# Shaping a nanobody to a BolA family protein

The target, a BolA family transcriptional regulator from unclassified Candidatus Gracilibacteria (possibly a single domain of it): MNNLYIEVEKRLRNVFGENVNIDFHDEKGDGKHFYLYIVSDIFEGKSRVERSKVVYSLLDDLLKTDYIHALRLKLKTNSEIIN

The starting nanobody, 126 residues long: QVQLQESGGGLVQAGGSLRLSCAASGSISSIDVMGWYRQAPGKEREFVAGITLDGLTFYADSVKGRFTISRDNAKNTVYLQMNSLKPEDTAVYYCAVGDRLLTGSGIRLSDRPHYWGQGTQVTVSS

Predicted starting complex, target first:
Amino acid sequence: MNNLYIEVEKRLRNVFGENVNIDFHDEKGDGKHFYLYIVSDIFEGKSRVERSKVVYSLLDDLLKTDYIHALRLKLKTNSEIIN
Amino acid sequence: QVQLQESGGGLVQAGGSLRLSCAASGSISSIDVMGWYRQAPGKEREFVAGITLDGLTFYADSVKGRFTISRDNAKNTVYLQMNSLKPEDTAVYYCAVGDRLLTGSGIRLSDRPHYWGQGTQVTVSS
């Protein structure tokens, strides 16, 4: 699999579910700086660091090999976005 | 709207110490990463230190081992303890609030903070 988006989407949906609200995109247009938005009740009861660790554990190799140079995160529960 | 108010700057001799404070007010319920930037005359603003709501800290290489960032969540205030100060540390120090960023090296503050303080001058004389 050579497509970063397909690989990342697959990994995320395997953990968060097929119908999860995810936005993953290249925010600077350089193939290196990405934004990731996830809304999931898996994050319920988790600190922001704990939520970040969940994502880090899934994408660790992509971050360490610089396929993803930097990833800006928004990780929310459904109750946190009801406004 | 978040307002950031820095304090604690001043003149100090090389080798000395200062403690900066930054108090946040306004719409503070969603603040995650707070940190410090500095700007010396004729230079661009550069990252100094940051801290997450959960207390995870990170530093620029130039200040590691000399500066310590801490956070009082009840007061919505971050502190920067600056020890072993050098003339190169002379700058206006700005408090900033922004998103967290994951990198291969760990968590960082986004390079585009949402809110800035007005700055406090730190001058280190030789």
């Amino acid at each position: 699999m050579n497509n970063l988006y397909i690989e990342v989407e697959k990994r995320l949906r395997n953990v968060f579910g097929e119908n999860v609200n995810i936005d993953f995109h290249d925010e600077k247009g350089d193939g290196k700086h990405f934004y990731l938005y996830i809304v999931s009740d898996i994050f319920e009861g988790k600190s922001r660091v704990e939520r970040s660790k969940v994502v880090y554990s899934l994408l660790d190799d992509l971050l360490k090999t610089d396929y993803i140079h930097a990833l800006r995160l928004k990780l929310k529960t459904n109750s946190e976005i009801i406004n | 709207q978040v307002q950031l108010q820095e304090s604690g700057g001043g003149l100090v001799q090389a080798g000395g110490s200062l403690r900066l404070s930054c108090a946040a007010s306004g719409s503070i319920s969603s603040i995650d990463v707070m940190g410090w930037y500095r700007q010396a005359p004729g230079k661009e603003r550069e990252f100094v230190a940051g801290i997450t709501l959960d207390g995870l800290t990170f530093y620029a290489d130039s200040v590691k081992g000399r500066f310590t960032i801490s956070r009082d969540n009840a007061k919505n205030t971050v502190y920067l303890q600056m020890n072993s100060l050098k003339p190169e540390d002379t700058a206006v120090y700005y408090c900033a609030v922004g998103d967290r960023l994951l990198t291969g090296s760990g968590i960082r503050l986004s390079d585009r903070p949402h809110y800035w303080g007005q700055g406090t001058q730190v001058t280190v004389s030789s």

The site spans a helical stretch from target Arg48 to Tyr56, a strand from Ala70 to Lys76, and neighboring residues such as Lys28, Leu63 and Ile81. Numbering is sequential along each chain and follows no antibody scheme.

Every structure and every change in binding described here is computed, and none is measured. Each design adds mutations to the best nanobody so far, the incumbent, and is compared with it.

## The middle of CDR3

Problem: Hypothetically, would D99N make the starting nanobody worse or better at binding the target?

Solution: Worse, the prediction says. The mutation removes a negative charge from CDR3, but neither version settles into a reliable pose, so contacts cannot explain the difference. Asp99 stays.

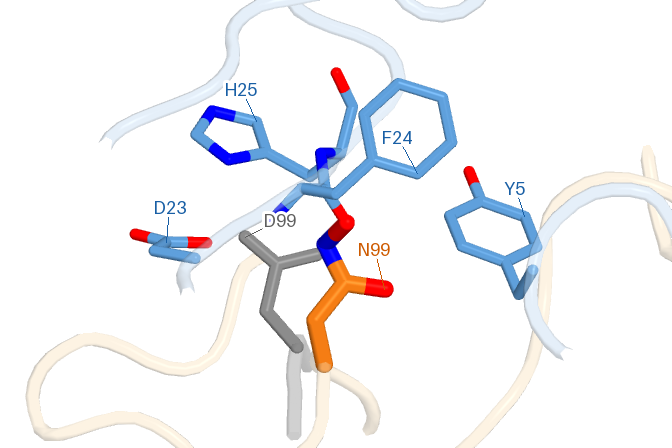
D99N near target Tyr5, Asp23, Phe24 and His25, with the old binder laid onto the new pose (old side chain gray, new one orange, target residues blue). In every panel, a dashed line is a polar contact in that particular model; the text goes by what most predictions agree on, which may be fewer bonds.

Problem: Should R100M be considered a gain-of-binding variant?

Solution: Yes, it is predicted to gain binding, and it becomes the incumbent. A credible pose appears, with Met100 resting against target Arg48 and Val49 and forming a backbone-to-backbone hydrogen bond with target Leu73. A neutral, flexible chain probably suits this spot better than an arginine, which target Arg48 would repel.

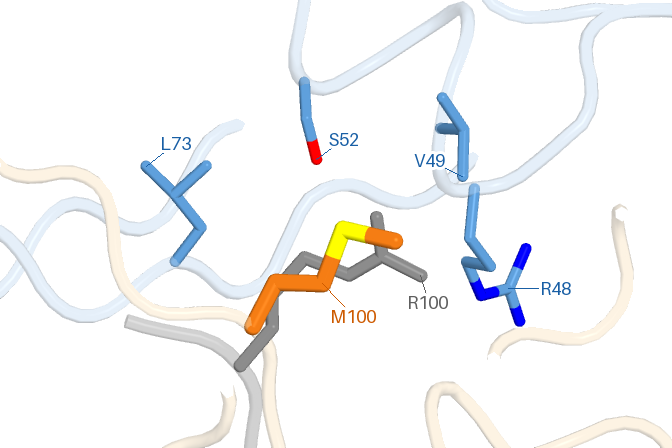
R100M with target Arg48, Val49, Ser52 and Leu73.

Problem: What is your verdict on L102Y: a help, a hindrance, or neither?

Solution: A large hindrance to predicted binding. Leu102 sits among target Val55, Tyr56, Leu63, Leu71 and Leu73, its backbone hydrogen-bonded to that of Leu71. With tyrosine the pose becomes uncertain, suggesting that this hydrophobic pocket cannot take a bulky ring with a polar tip. Leu102 stays.

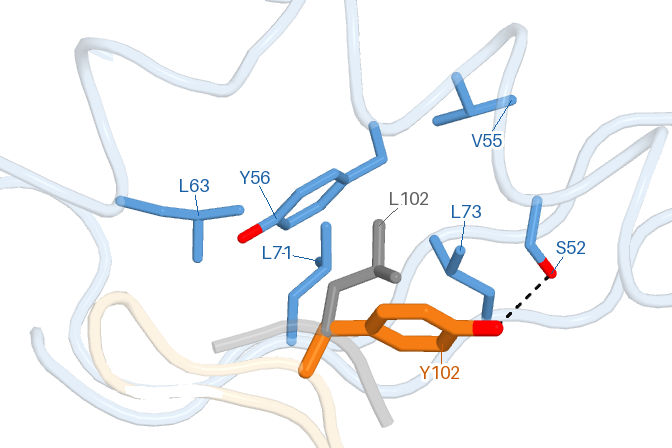
L102Y among target Val55, Tyr56, Leu63, Leu71 and Leu73.

## The loops along the helix and strand

Problem: By your best estimate, does D32N/D54S strengthen, weaken or preserve binding?

Solution: It weakens binding greatly, by this estimate, and is dropped. In the incumbent, Asp32 of CDR1 forms a salt bridge with target Arg48, while Asp54 of CDR2 hydrogen-bonds to target Ser47 and touches Val49. The variant has no dependable pose. Losing acids beside an arginine is a plausible cause, though either mutation could be responsible.

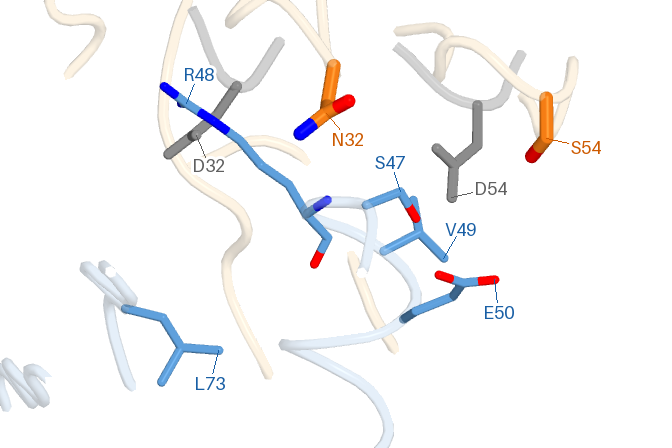
D32N/D54S near target Ser47, Arg48 and Val49.

Problem: Would D54E/L102I/G104A make the nanobody a worse or a better binder?

Solution: Better, as modelled, and all three mutations carry forward. The longer Glu54 reaches target Arg48, making a salt bridge and a hydrogen bond to its backbone. Ile102 keeps the leucine's contacts, and Ala104, like the glycine, only grazes the target. Nanobody Ile107 now meets target Ser52 and Lys53, while Thr52 leaves target Val49. The new salt bridge may help, but this design cannot apportion the credit.

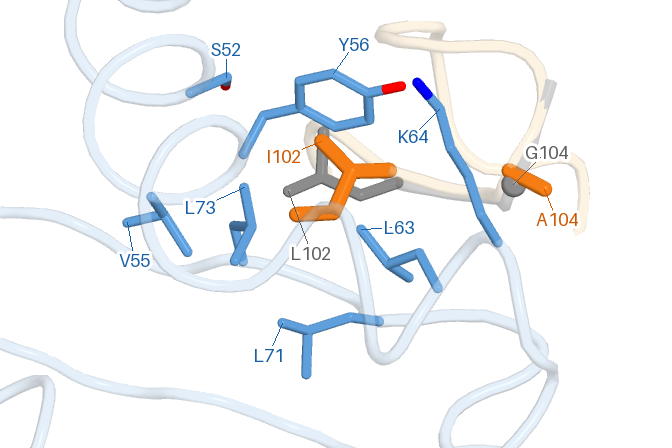
L102I and G104A with target Val55, Tyr56, Leu63, Lys64, Leu71 and Leu73.

Problem: Is S29D/L101V/I107P a gain-of-binding variant?

Solution: No, it is predicted to lose binding and is set aside. Asp29, like the serine, hardly reaches the target. Val101 keeps target Arg72 but trades Leu71 for Ala70, and Pro107 gives up the isoleucine's hold on target Ser52 and Lys53. Nanobody Glu54 also loses its bridge to target Arg48. A new bridge from nanobody Asp111 to target Lys28 apparently cannot compensate.

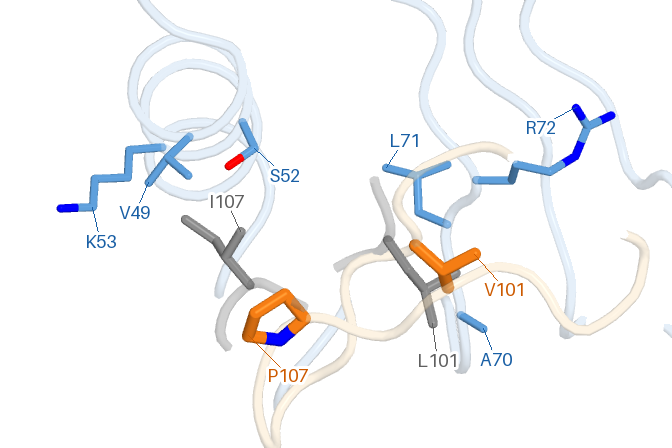
L101V and I107P with target Ser52, Lys53, Ala70, Leu71 and Arg72.

Problem: Is E54Q/D99M/I107Q a help, a hindrance, or neither?

Solution: A major hindrance in the prediction, so the incumbent stands. Glu54 pairs with target Arg48, Asp99 with target Arg72 and Lys74, and Ile107 leans on the helix. The variant neutralizes both acids, makes position 107 polar and has no trustworthy pose. Any of these changes could contribute.

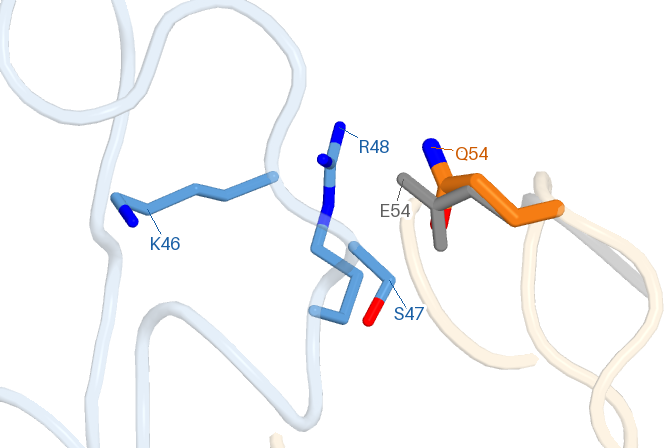
E54Q near target Lys46, Ser47 and Arg48, with the variant laid onto the earlier design's pose.

Problem: Would you expect D99E to strengthen, weaken or preserve binding?

Solution: It weakens computed binding sharply and is dropped. Glutamate keeps the charge with which Asp99 bridges target Arg72 and Lys74, yet the pose is no longer reliable. Side-chain length seems to matter here as well as charge.

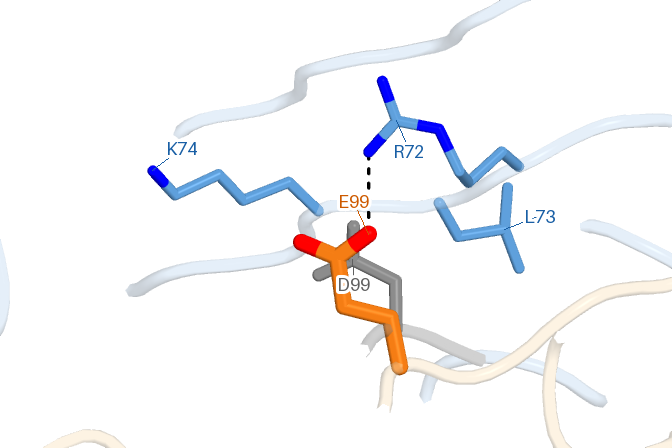
D99E beside target Arg72, Leu73 and Lys74.

Problem: Hypothetically, is the nanobody worse or better at binding with I107L?

Solution: Far worse, by prediction, so Ile107 stays. Leucine still touches target Ser52 and Lys53 and even adds Val49, so the contacts do not explain the loss. Isoleucine branches closer to the backbone, which may help shape the loop.

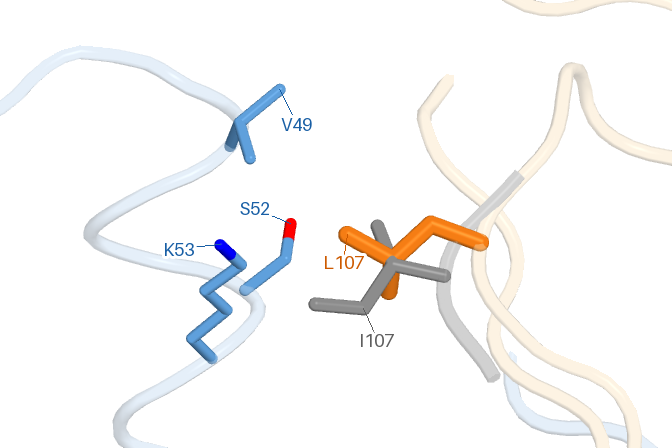
I107L against target Val49, Ser52 and Lys53.

Problem: Should E54Y/M100V/G106I count as a gain-of-binding variant?

Solution: No, it shows a heavy predicted loss and is discarded. Tyr54 removes an acid paired with target Arg48, Val100 shortens the chain lying against target Arg48 and Val49, and Ile106 adds bulk where glycine only skims target Tyr56. No clear pose remains to separate these effects.

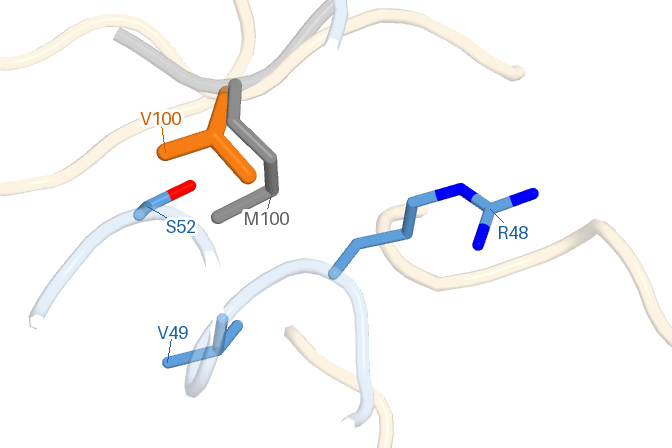
M100V near target Arg48, Val49 and Ser52.

## Around the target's charged residues

Problem: How would you judge D32N/L53Y/S110R: help, hindrance, or neither?

Solution: A severe hindrance to modelled binding, and the incumbent stays. Asp32 bridges target Arg48, Lys74 and Lys76, whereas Leu53 only brushes target Arg48 and Ser110 only brushes target Arg72. The variant lacks a convincing pose. Removing an acid and adding an arginine both look unfavorable on so positive a surface, but neither is tested alone.

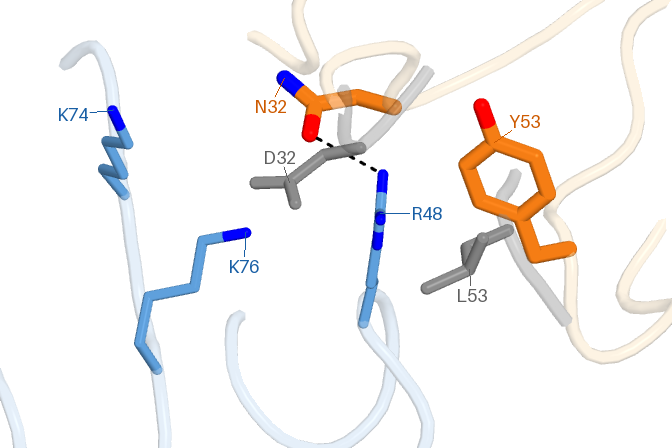
D32N and L53Y near target Arg48, Lys74 and Lys76.

Problem: What is your estimate for A104G/H114D: stronger, weaker or preserved binding?

Solution: Roughly preserved, by this estimate, so the incumbent is kept. Position 104 stays at the fringe of the site. Asp114 replaces the histidine's hydrogen bond to target Arg72 with salt bridges to Arg72 and Lys74, and nanobody Arg112 gains one with target Glu27. Extra salt bridges do not guarantee a better design.

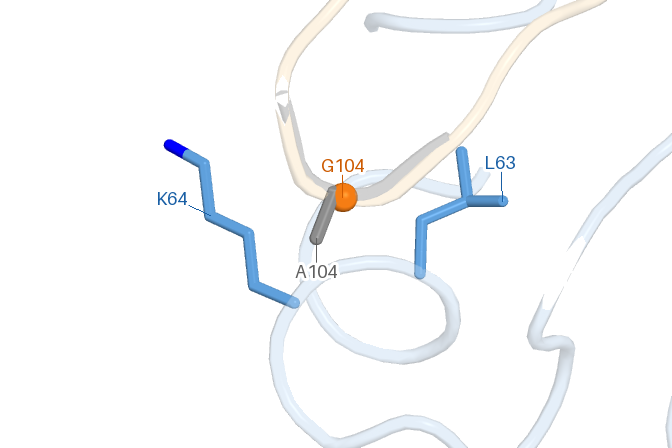
A104G beside target Leu63 and Lys64.

Problem: Would D99W/R112Y leave the nanobody worse or better at binding?

Solution: Much worse, the model suggests, and it is not kept. Tyr112 removes a positive charge close to target Lys28, but Trp99 puts a large neutral ring where aspartate pairs with target Arg72 and Lys74. The pose becomes doubtful. Given the result for D99E, position 99 is the likelier cause.

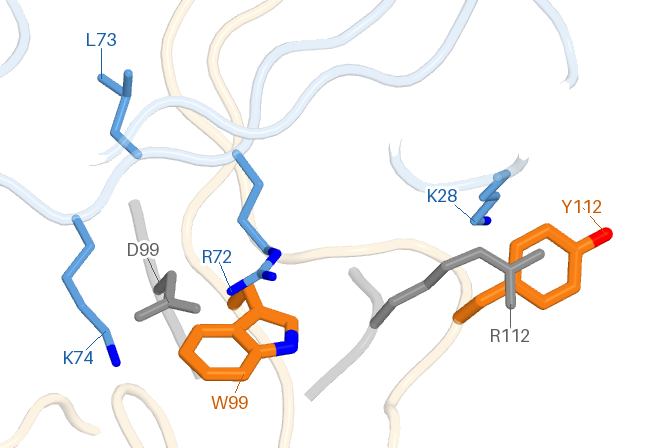
D99W/R112Y near target Lys28, Arg72 and Lys74.

Problem: Does L53Y on its own qualify as a gain-of-binding variant?

Solution: Yes, it gains predicted binding and becomes the incumbent. Where leucine hardly reaches target Arg48, tyrosine lies against it, and aromatic rings often pair well with arginine. Nanobody Ser30 also gains hydrogen bonds to target Arg48 and Lys76. The earlier loss with D32N/L53Y/S110R therefore probably comes from the other mutations.

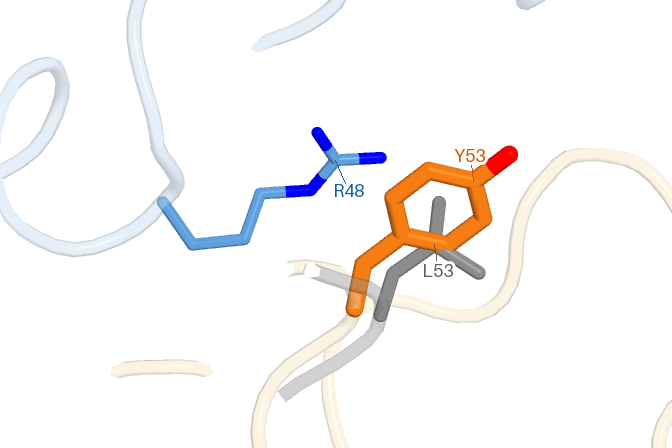
L53Y beside target Arg48.

## The pocket and the rim

Problem: Could you give a verdict on I102L: help, hindrance, or neither?

Solution: A large hindrance, as computed, so Ile102 stays. Leucine keeps most of the pocket contacts and the backbone bond to target Leu71, but loses target Leu63. Nanobody Ser30 loses its hydrogen bonds too, despite new packing elsewhere against target Val49 and Ala70. Isoleucine's shape may seat the whole nanobody better, which hints that it contributed to the gain with D54E/L102I/G104A.

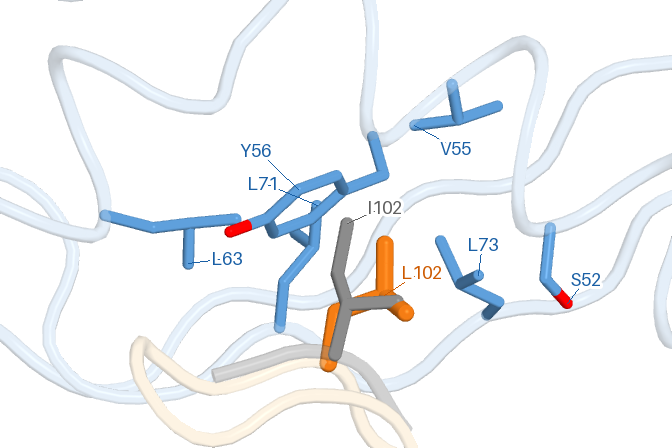
I102L among target Val55, Tyr56, Leu63, Leu71 and Leu73.

Problem: By your estimate, does S29M/H114N strengthen, weaken or preserve binding?

Solution: It strengthens predicted binding, and both mutations carry forward. Ser29 only skims target Lys76 and Glu80, while Met29 lies against target Lys74, Lys76 and Ile81, where the lysines' hydrocarbon stems can offer a nonpolar surface. Position 114 makes little contact either way. Methionine is the likelier contributor, though it is not tested alone.

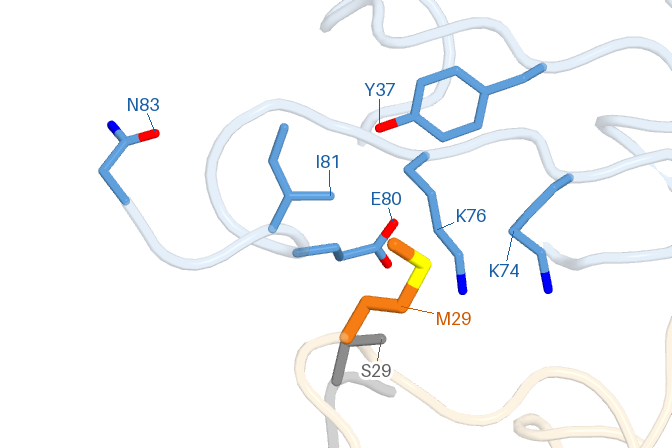
S29M with target Lys74, Lys76, Glu80 and Ile81.

Problem: Hypothetically, would D32Y/D99Q make binding worse or better?

Solution: Far worse, in the model, and it is dropped. Asp32 bridges target Arg48 and Lys76, and Asp99 bridges target Arg72 and Lys74. Neutral replacements cannot form these salt bridges, which may be why no reliable pose emerges.

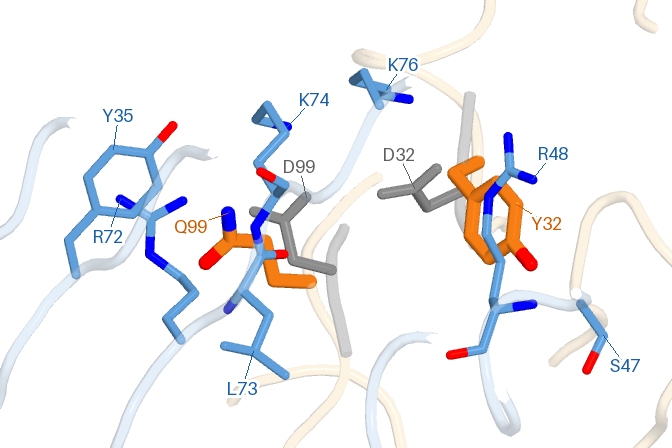
D32Y/D99Q near target Arg48, Arg72, Lys74 and Lys76, with the variant laid onto the earlier design's pose.

Problem: Should I107R be considered a gain-of-binding variant?

Solution: No, predicted binding falls steeply, so Ile107 stays. Arginine gives up the packing against target Ser52 and Lys53, touches Val49 instead, and brings its positive charge close to Lys53. Nanobody Met29 also loses its contacts. Repulsion may contribute, but neutral leucine fares badly too, so isoleucine's shape probably matters.

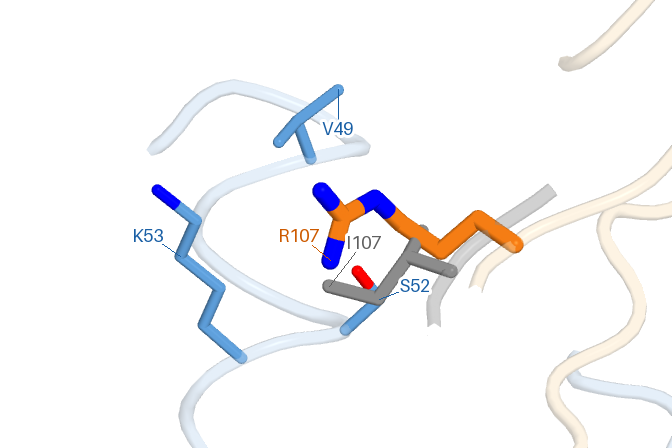
I107R near target Val49, Ser52 and Lys53.

Problem: Is I28M/L101A/R112E a help, a hindrance, or neither for binding?

Solution: A strong hindrance, by prediction, and the incumbent holds. Glu112 turns a like-charge encounter with target Lys28 into a salt bridge, but forfeits the arginine's bridge to target Glu27. Ala101 hardly reaches target Leu71 and Arg72, which leucine rests against. Met28 loses the isoleucine's faint contact around target Ile81, and nanobody Met29 comes away too. The lost packing plausibly outweighs any benefit from the charge swap.

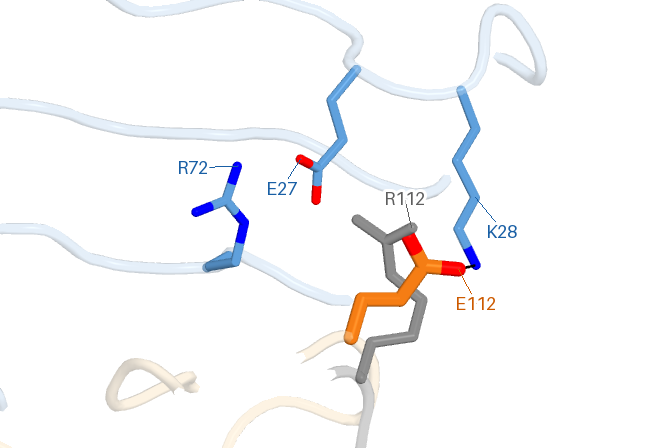
R112E with target Glu27, Lys28 and Arg72.

## What the target wants

The best design overall carries S29M/L53Y/D54E/R100M/L102I/G104A/H114N. It has a confident modelled interface and is predicted to bind far better than the start.

Its sequence: QVQLQESGGGLVQAGGSLRLSCAASGSIMSIDVMGWYRQAPGKEREFVAGITYEGLTFYADSVKGRFTISRDNAKNTVYLQMNSLKPEDTAVYYCAVGDMLITASGIRLSDRPNYWGQGTQVTVSS

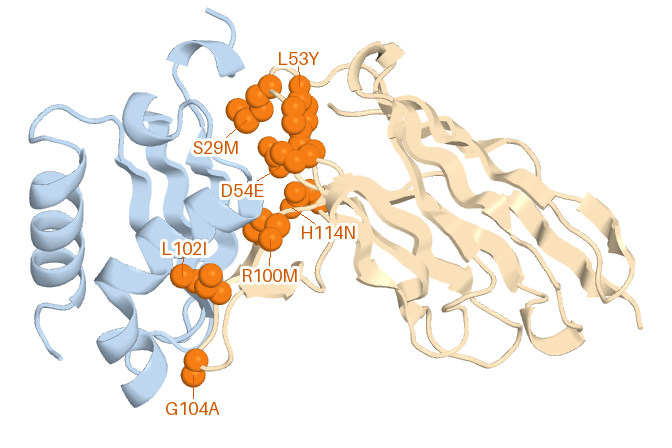
The whole final complex, with the target pale blue, the binder pale orange and side chains that differ from the start as orange spheres.

The predictions favor a CDR3 that runs along the target's strand, with Met100 and Ile102 bonding backbone to backbone with target Leu73 and Leu71. Position 100 prefers flexible, neutral methionine to arginine, and Leu101 covers target Leu71 and Arg72. Isoleucine is favored both at 102, in the hydrophobic pocket, and at 107, against the helix.

Around this core, the predictions favor acids facing the target's basic residues: Asp99 for Arg72 and Lys74, Asp32 for Arg48 and Lys76, and Glu54 for Arg48. The case for Asp32 and Glu54 rests on combined mutations. Nanobody Tyr53 and Ser30 further surround target Arg48, and Met29 extends the packing toward target Ile81.

They disfavor neutralizing those acids, putting tyrosine in the pocket, and placing arginine beside target Arg48 or Lys53. Even conservative swaps can be costly, as D99E, I102L and I107L each bring a large predicted loss.